Engineer: The target is a DUF3850 domain-containing protein from an Acidobacteriota bacterium.

Target sequence: MQDFQRYLKKSTAAVVAVQLDLDFEGFAYEKWGGTQRCKKGDWVLCNEGDTYTVDGAVFERTYHRVGKGLYVKTAAVWARVADESGTIRTIEGSTDYAAGDYIVYNDEDRTEGYAVSRARFEEMYAPAPDED

Starting minibinder: MIKEIKIKELKIGDYEFEVFLIKDEDEDDDEEPDTIELQYIGKKSGKKIPIMRFKTDGDFEEEKVKSLVKAIFKLFPANKDFVLQKVREFEEKE

In silico complex, binder last:
């Protein structure tokens, strides 16, 4: 069992994002081994053909606008490699993970988390440099 | 003036829908958001009602909007029931 470490995205590549403006409660969809939900005010992100949603409040504090319709995740994440399989409860639902996956949180207090396969996470993220 | 650009047509069962890119060009500033809107077309009246909207501040060309709409609908196939429920409510009032 290892401590969570701080990671940053390897590139500043922007994603296309649009905000949901629904006249009804919201949607459910299946992704990452679990049911995900979204609601009015949440954001739909398109990242190289991969489409998913992010909670409205989470998106606003973790992404920065760099152009018209273009956003970059600038907030660090806190992640560790899982020793064994398990499940994480998330704002969007629940996420299953396998041994070797990364367990990832959007904040140090670990209030919102998800799982990413090892290969995918290491493709996108690198350990954050130490403060000075 | 509001400008609506139809970018896609779809059918779900017997119901017809259109997807529009909606721009407000009257007294525009550079930062006014566009809307991507799914509209249902009433079978009897031909009236169009909004079902779902996405707000964007992007200046998307039609082809990029088509790709985005396709990706979004691919994500939400399980939510067709919500769309059809709203359509049925509209048809019952007509």
């Amino acid at each position: 069992m290892q401590d969570f470490q701080r990671y940053l995205k390897k590139s500043t590549a922007a994603v296309v994002a649009v905000q949901l403006d629904l006249d009804f409660e919201g949607f459910a969809y299946e992704k990452w081994g679990g049911t995900q939900r979204c609601k009015k005010g949440d954001w739909v992100l398109c990242n190289e053909g991969d489409t998913y949603t992010v909670d409205g409040a989470v998106f606003e504090r973790t992404y920065h606008r760099v152009g018209k319709g273009l956003y970059v995740k600038t907030a660090a994440v806190w992640a560790r490699v899982a020793d064994e399989s398990g499940t994480i409860r998330t704002i969007e639902g629940s996420t299953d993970y396998a041994a070797g996956d990364y367990i990832v949180y959007n904040d140090e207090d670990r209030t919102e988390g998800y799982a990413v396969s090892r290969a995918r996470f290491e493709e996108m993220y690198a350990p954050a440099p130490d403060e000075d | 003036m509001i400008k609506e650009i139809k970018i896609k047509e779809l059918k779900i069962g017997d119901y017809e829908f259109e997807v529009f890119l909606i721009k407000d060009e009257d007294e525009d500033d550079d930062e006014e958001p566009d809307t991507i809107e799914l509209q249902y077309i009433g079978k009897k009246s031909g009236k169009k009602i909004p079902i779902m909207r996405f707000k964007t501040d992007g200046d998307f060309e039609e082809e990029k909007v088509k790709s985005l709409v396709k990706a979004i609908f691919k994500l939400f196939p399980a939510n067709k029931d919500f769309v059809l429920q709203k359509v049925r409510e509209f048809e019952e009032k007509e």

Analyst: All structures and binding effects here are predicted, not measured.

Engineer: What does Phe60→Tyr + Ile72→Gln do to the starting binder?

Analyst: Computed binding goes down, and the complex has no reliable pose. The binder's loop residue Phe60 lay against target Val16 and Gly69, and its helix residue Ile72 against target Val44. Both swaps bring polar groups to largely nonpolar contacts, which may be the cost.

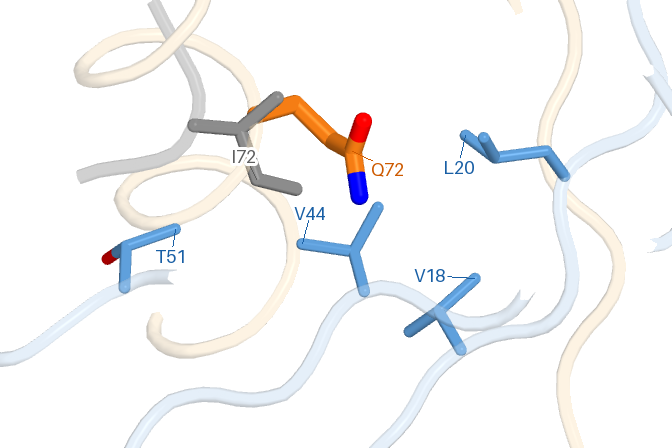
Ile72→Gln near target Val18, Leu20 and Val44, with the old side chain gray, the new one orange and target residues blue. Throughout, dashed lines are the polar contacts of just the one model drawn; the description keeps to bonds found in a majority of the models.

Engineer: How about Met52→His + Asp57→Leu?

Analyst: It lowers computed binding and leaves the binder's placement uncertain. Met52, on the binder's fourth strand, rested on target Phe27. Asp57, in the following loop, made a salt bridge to target Arg65 and hydrogen bonds to target Tyr71 and the Gly69 backbone. Leucine's side chain can form none of these, though histidine may also contribute.

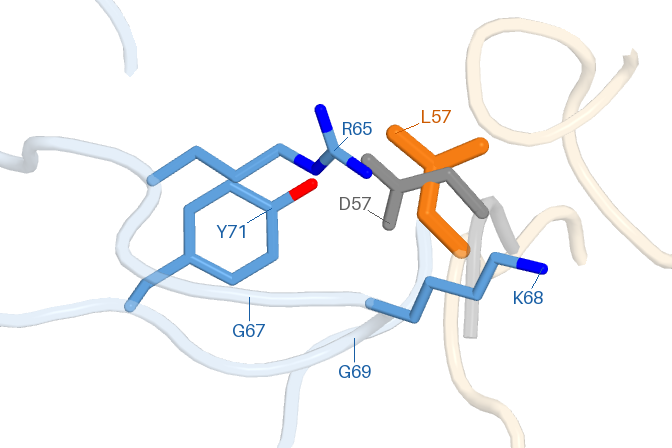
Asp57→Leu beside target Arg65, Gly69 and Tyr71.

Engineer: And Asp59→Ile + Phe82→Glu?

Analyst: Computed binding goes up, making this the incumbent, the design that later swaps build on. In the binder's loop, Ile59 only grazes target Lys68, which aspartate lay against. On its helix, Glu82 keeps phenylalanine's contacts with target Phe24 and Phe27 but loses Gly26. These thinner contacts don't explain the gain.

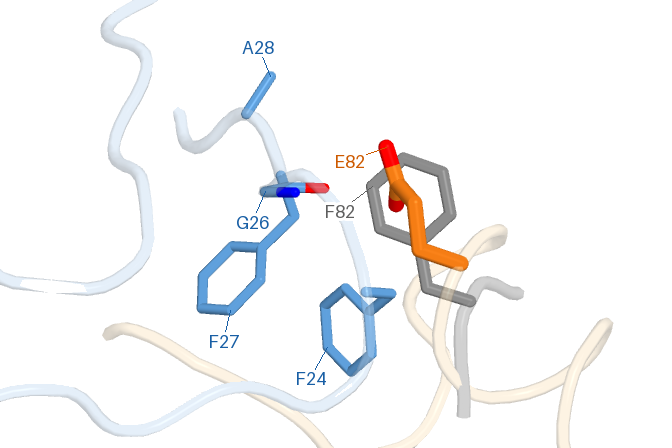
Phe82→Glu beside target Phe24, Gly26 and Phe27.

Engineer: What happens with Arg53→His + Leu75→His?

Analyst: Computed binding drops, with no dependable pose. The binder's strand residue Arg53 formed salt bridges with target Asp21 and Asp23, while Leu75 on its helix met target Tyr29, Thr51 and Tyr52. Histidine, mostly uncharged yet polar, probably replaces neither a long cation nor a greasy side chain well.

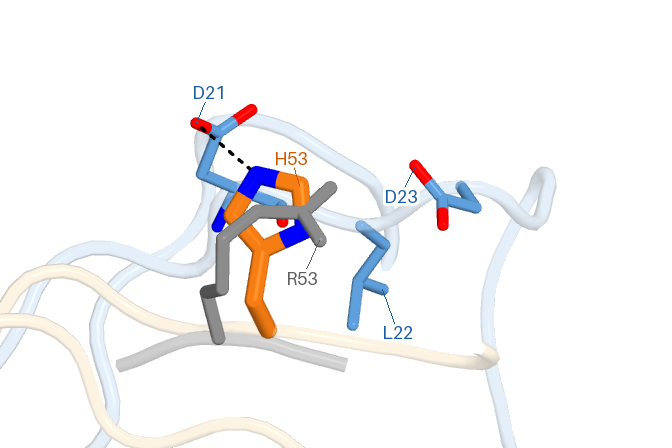
Arg53→His near target Asp21 and Asp23.

Engineer: What about Phe54→Trp + Asp57→Leu + Val83→Phe?

Analyst: Computed binding falls sharply, and the binding mode is unresolved. The binder's Phe54 sat on target Val18, Leu20 and Val44, and its helix residue Val83 skimmed target Phe24. Larger rings might crowd both sites, and Leu57 again removes the charge facing target Arg65.

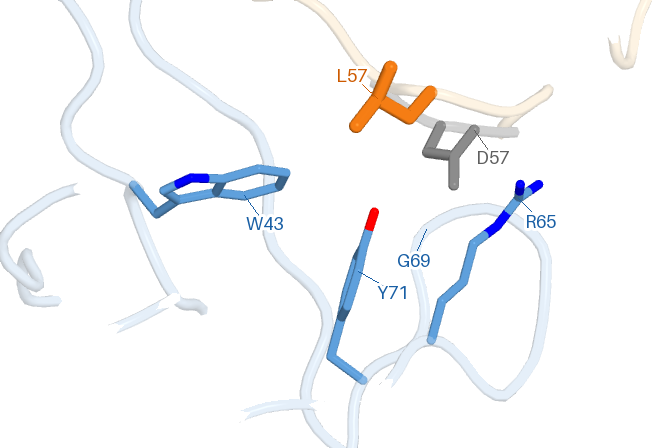
Asp57→Leu near target Trp43, Arg65, Gly69 and Tyr71.

Engineer: Where does Ile49→Lys + Asp81→Pro lead?

Analyst: To higher computed binding and a new incumbent. Neither strand position 49 nor helix position 81 of the binder holds a steady target contact, before or after. Elsewhere, binder Lys86 trades its salt bridge with target Asp23 for a hydrogen bond to that residue's backbone and contact with target Phe24. The benefit may be indirect.

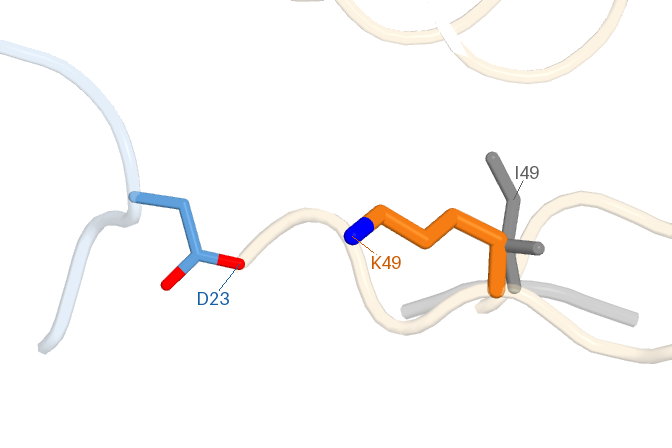
Ile49→Lys near target Asp23.

Engineer: How does Met52→Gln + Arg53→Glu + Phe60→Tyr fare?

Analyst: Computed binding goes down a long way. Binder Gln52 adds hydrogen bonds to the target backbone, but Glu53 loses arginine's salt bridges to target Asp21 and Asp23, and Tyr60 loses target Gly69. The pose shifts, and the binder's backbone hydrogen bonds at 53 and 55 disappear. Repulsion between Glu53 and the aspartates is a plausible cause.

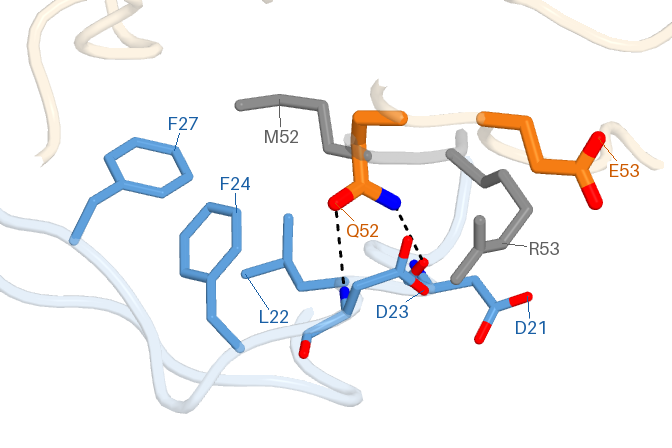
Met52→Gln + Arg53→Glu beside target Asp21, Leu22 and Asp23.

Engineer: And Lys55→Leu + Lys64→Gln?

Analyst: Computed binding rises, and both swaps join the incumbent. The binder's strand residue 55 gives up its salt bridge to target Asp21 but still lies against it, and keeps its backbone hydrogen bond with target Gln19. Binder helix position 64 has no lasting contact either way. That salt bridge appears dispensable.

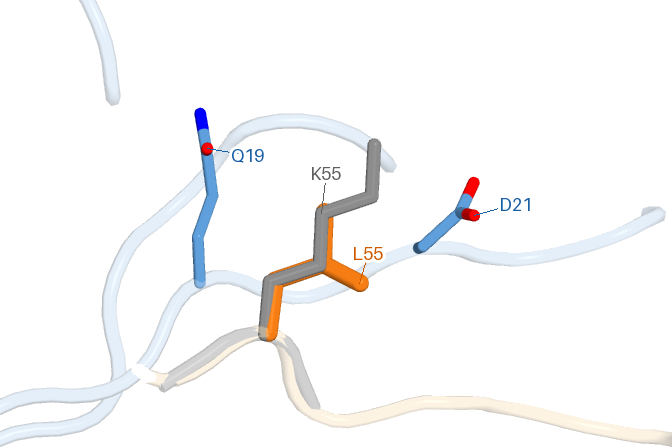
Lys55→Leu beside target Gln19 and Asp21.

Engineer: What comes of Ile59→Glu + Ser67→Gln + Asn79→Ser?

Analyst: Computed binding declines. Binder Glu59 gains a salt bridge to target Lys68, which isoleucine only brushed, while helix positions 67 and 79 make no regular contact before or after. The contacts don't account for the loss, though a charge pair exposed to water often earns little.

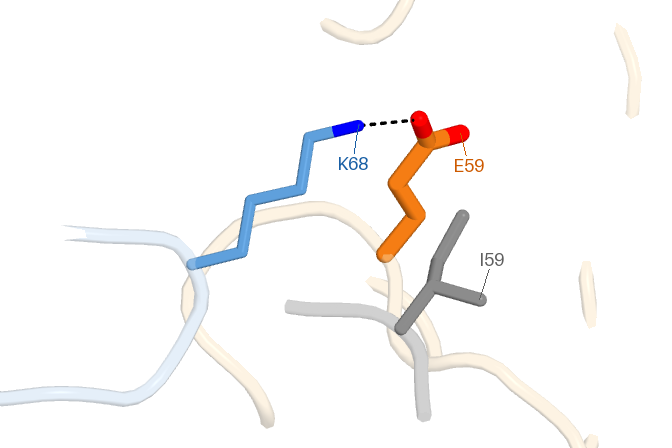
Ile59→Glu beside target Lys68.

Engineer: How about Pro33→Lys + Leu55→Lys?

Analyst: Down goes computed binding, although binder Lys55 restores the salt bridge to target Asp21. Position 33, in a binder loop, makes no steady contact with either side chain. Leucine may suit the strand better, but losing proline's rigidity could also matter.

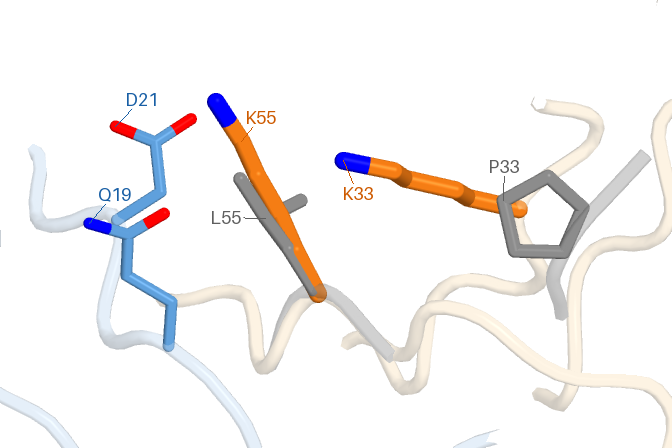
Leu55→Lys + Pro33→Lys, with target Gln19 and Asp21.

Engineer: What does Phe76→Ile + Val83→Lys do?

Analyst: It brings a large drop in computed binding. The binder's Phe76 reached from the helix to target Phe27, Tyr29, Val44 and Thr53, and its Val83 touched target Phe24. Neither replacement keeps a stable contact, so the helix probably loses much of its hydrophobic grip.

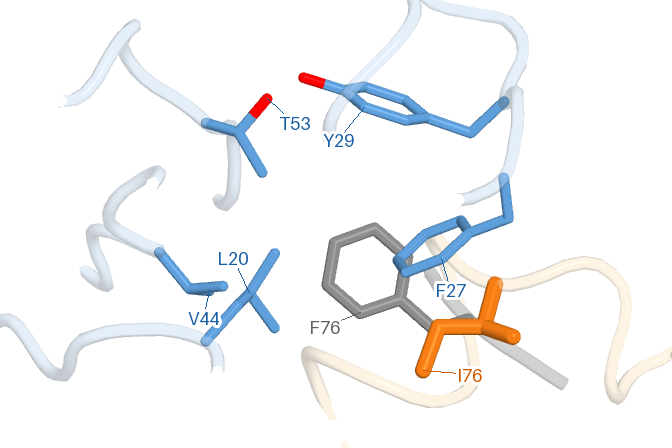
Phe76→Ile near target Phe27, Tyr29, Val44 and Thr53.

Engineer: And Phe54→Leu + Leu55→Lys + Asn79→Ser?

Analyst: Computed binding goes down. Binder Leu54 retains target Val18 but loses Leu20 and Val44, Lys55 forms no salt bridge this time, and Ser79 makes no persistent contact. The loss can't be assigned to one swap.

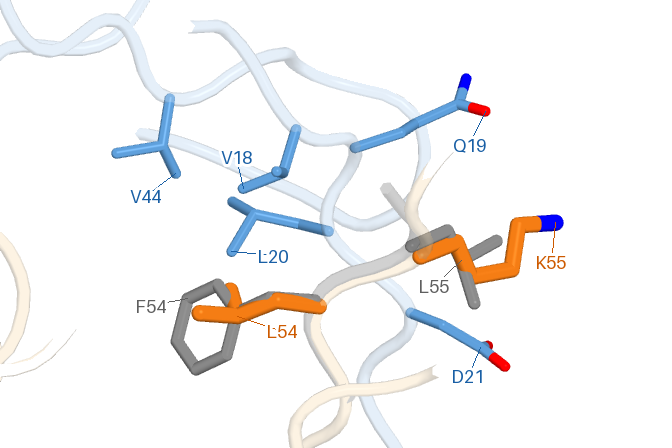
Phe54→Leu + Leu55→Lys beside target Val18, Gln19, Leu20 and Asp21.

Engineer: What about Arg53→Lys + Phe60→Tyr?

Analyst: The pair reduces computed binding. Binder Lys53 keeps the backbone hydrogen bond with target Asp21 but loses the salt bridge, so arginine's reach and shape may matter beyond its charge. Binder Tyr60 gains a hydrogen bond to the target's Gly69 backbone, without a net benefit.

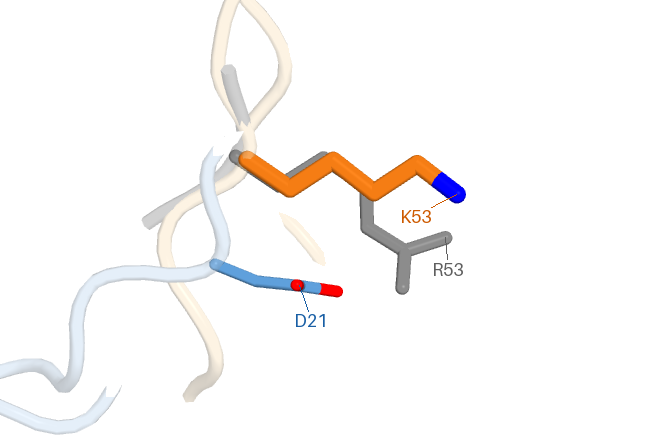
Arg53→Lys beside target Asp21.

Engineer: How does Leu55→Lys + Val83→Ala turn out?

Analyst: Computed binding drops steeply. Binder Lys55 bridges to target Asp21 again, but Ala83 loses valine's contact with target Phe24, and binder Phe76 slips off target Thr53. The other steps with Lys55 cost less, which suggests that shortening position 83 matters.

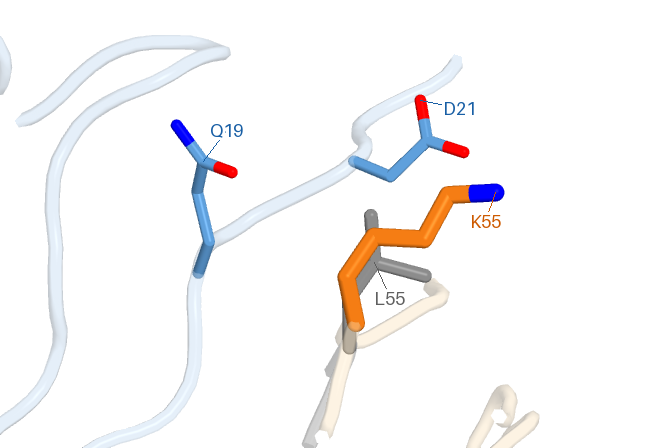
Leu55→Lys near target Gln19 and Asp21.

Engineer: And Phe54→Leu + Thr56→Gly + Asn79→Ser?

Analyst: Computed binding goes up, so this becomes the incumbent. Binder Leu54 again keeps only target Val18, which loop position 56 skims before and after. Binder Ser79 now meets target Phe24 and Phe27, while Phe76 leaves target Phe27 and Tyr29. Binder Ile51 gains a backbone hydrogen bond with target Asp23, extending the strand pairing. Leu54 and Ser79 lost ground alongside Lys55, so having Leu55, Gly56 or both seems to make the difference, perhaps by letting the strand settle differently.

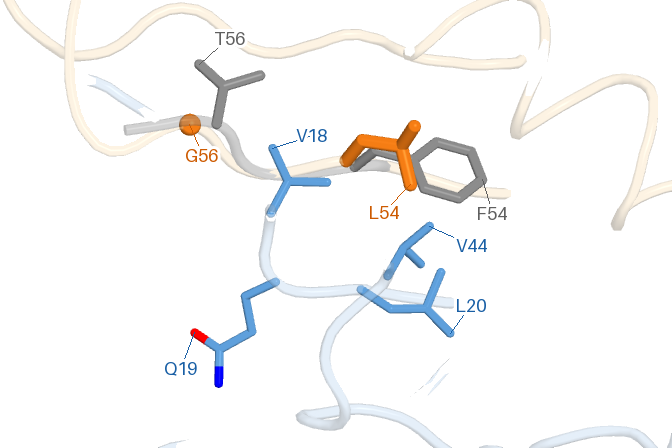
Phe54→Leu + Thr56→Gly near target Val18, Leu20 and Val44.

Engineer: What happens with Ile51→Val + Arg53→Ala + Ala71→Thr?

Analyst: Computed binding is much lower. Binder positions 51 and 53 keep their backbone hydrogen bonds, but Ala53 cannot make the salt bridge to target Asp21. On the helix, Thr71 only brushes target Thr51, where alanine sat snugly, and binder Lys74 loses target Gly49 and Thr51. Lost charge and a displaced helix could both contribute.

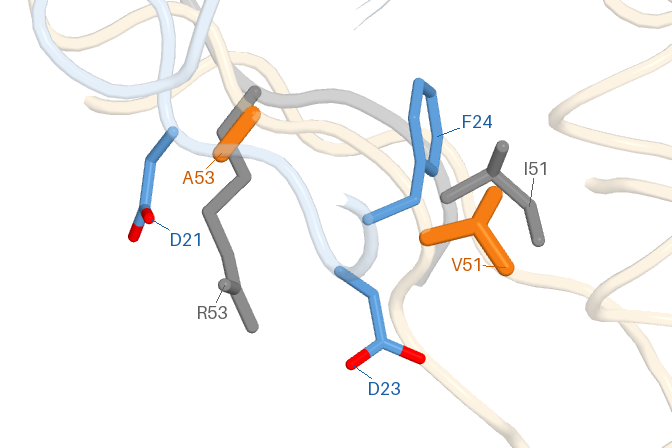
Ile51→Val + Arg53→Ala beside target Asp21, Asp23 and Phe24.

Engineer: And Leu54→Val + Leu68→Ser + Ala78→Ser?

Analyst: Computed binding falls heavily, and no trustworthy pose emerges. Binder Leu54 covered target Val18, while on the helix Leu68 covered target Val16 and Val18, and Ala78 lay against target Phe27 and Tyr29. A shorter side chain and two hydroxyls probably serve these nonpolar patches poorly.

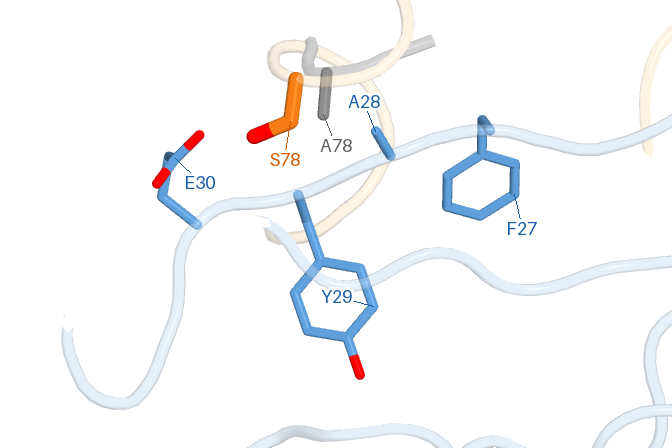
Ala78→Ser near target Phe27 and Tyr29.

Engineer: Which design is best overall?

Analyst: The incumbent from Phe54→Leu + Thr56→Gly + Asn79→Ser, which also carries Lys49, Leu55, Ile59, Gln64, Pro81 and Glu82. Its computed binding is far above the start's, and its interface is predicted with confidence.

Final sequence: MIKEIKIKELKIGDYEFEVFLIKDEDEDDDEEPDTIELQYIGKKSGKKKPIMRLLGDGIFEEEQVKSLVKAIFKLFPASKPEVLQKVREFEEKE

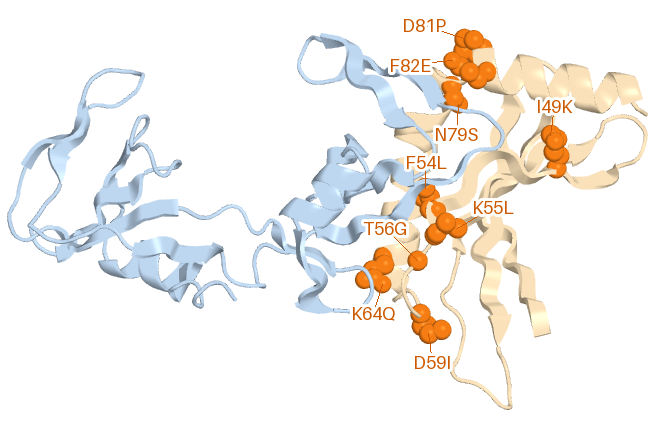
The final complex, target pale blue and binder pale orange, with side chains that differ from the start as orange spheres.

Engineer: So what does this target want from a binder?

Analyst: The predictions favor a strand whose backbone, at binder positions 51, 53 and 55, pairs with target Asp23, Asp21 and Gln19. They favor arginine at 53 facing target Asp21, and aspartate at 57 facing target Arg65 and Tyr71. In the best design, binder Lys49 also pairs with target Asp23.

Much of the rest is nonpolar. Binder Met52 covers target Leu20, Leu22 and Phe27, while Leu54, Phe60 and Leu68 gather on target Val18. Along the binder's helix, Leu75 and Ala78 meet target Phe27 and Tyr29, small Ala71 fits against target Thr51, and Val83 meets target Phe24.

Because swaps came in groups, the cautions are inferences. The predictions argue against replacing binder Arg53 or Asp57, putting tyrosine at 60, or making the helix's hydrophobic contacts smaller or more polar. An extra salt bridge is no guarantee either, since leucine at binder position 55 appears in better-scoring designs than their lysine variants.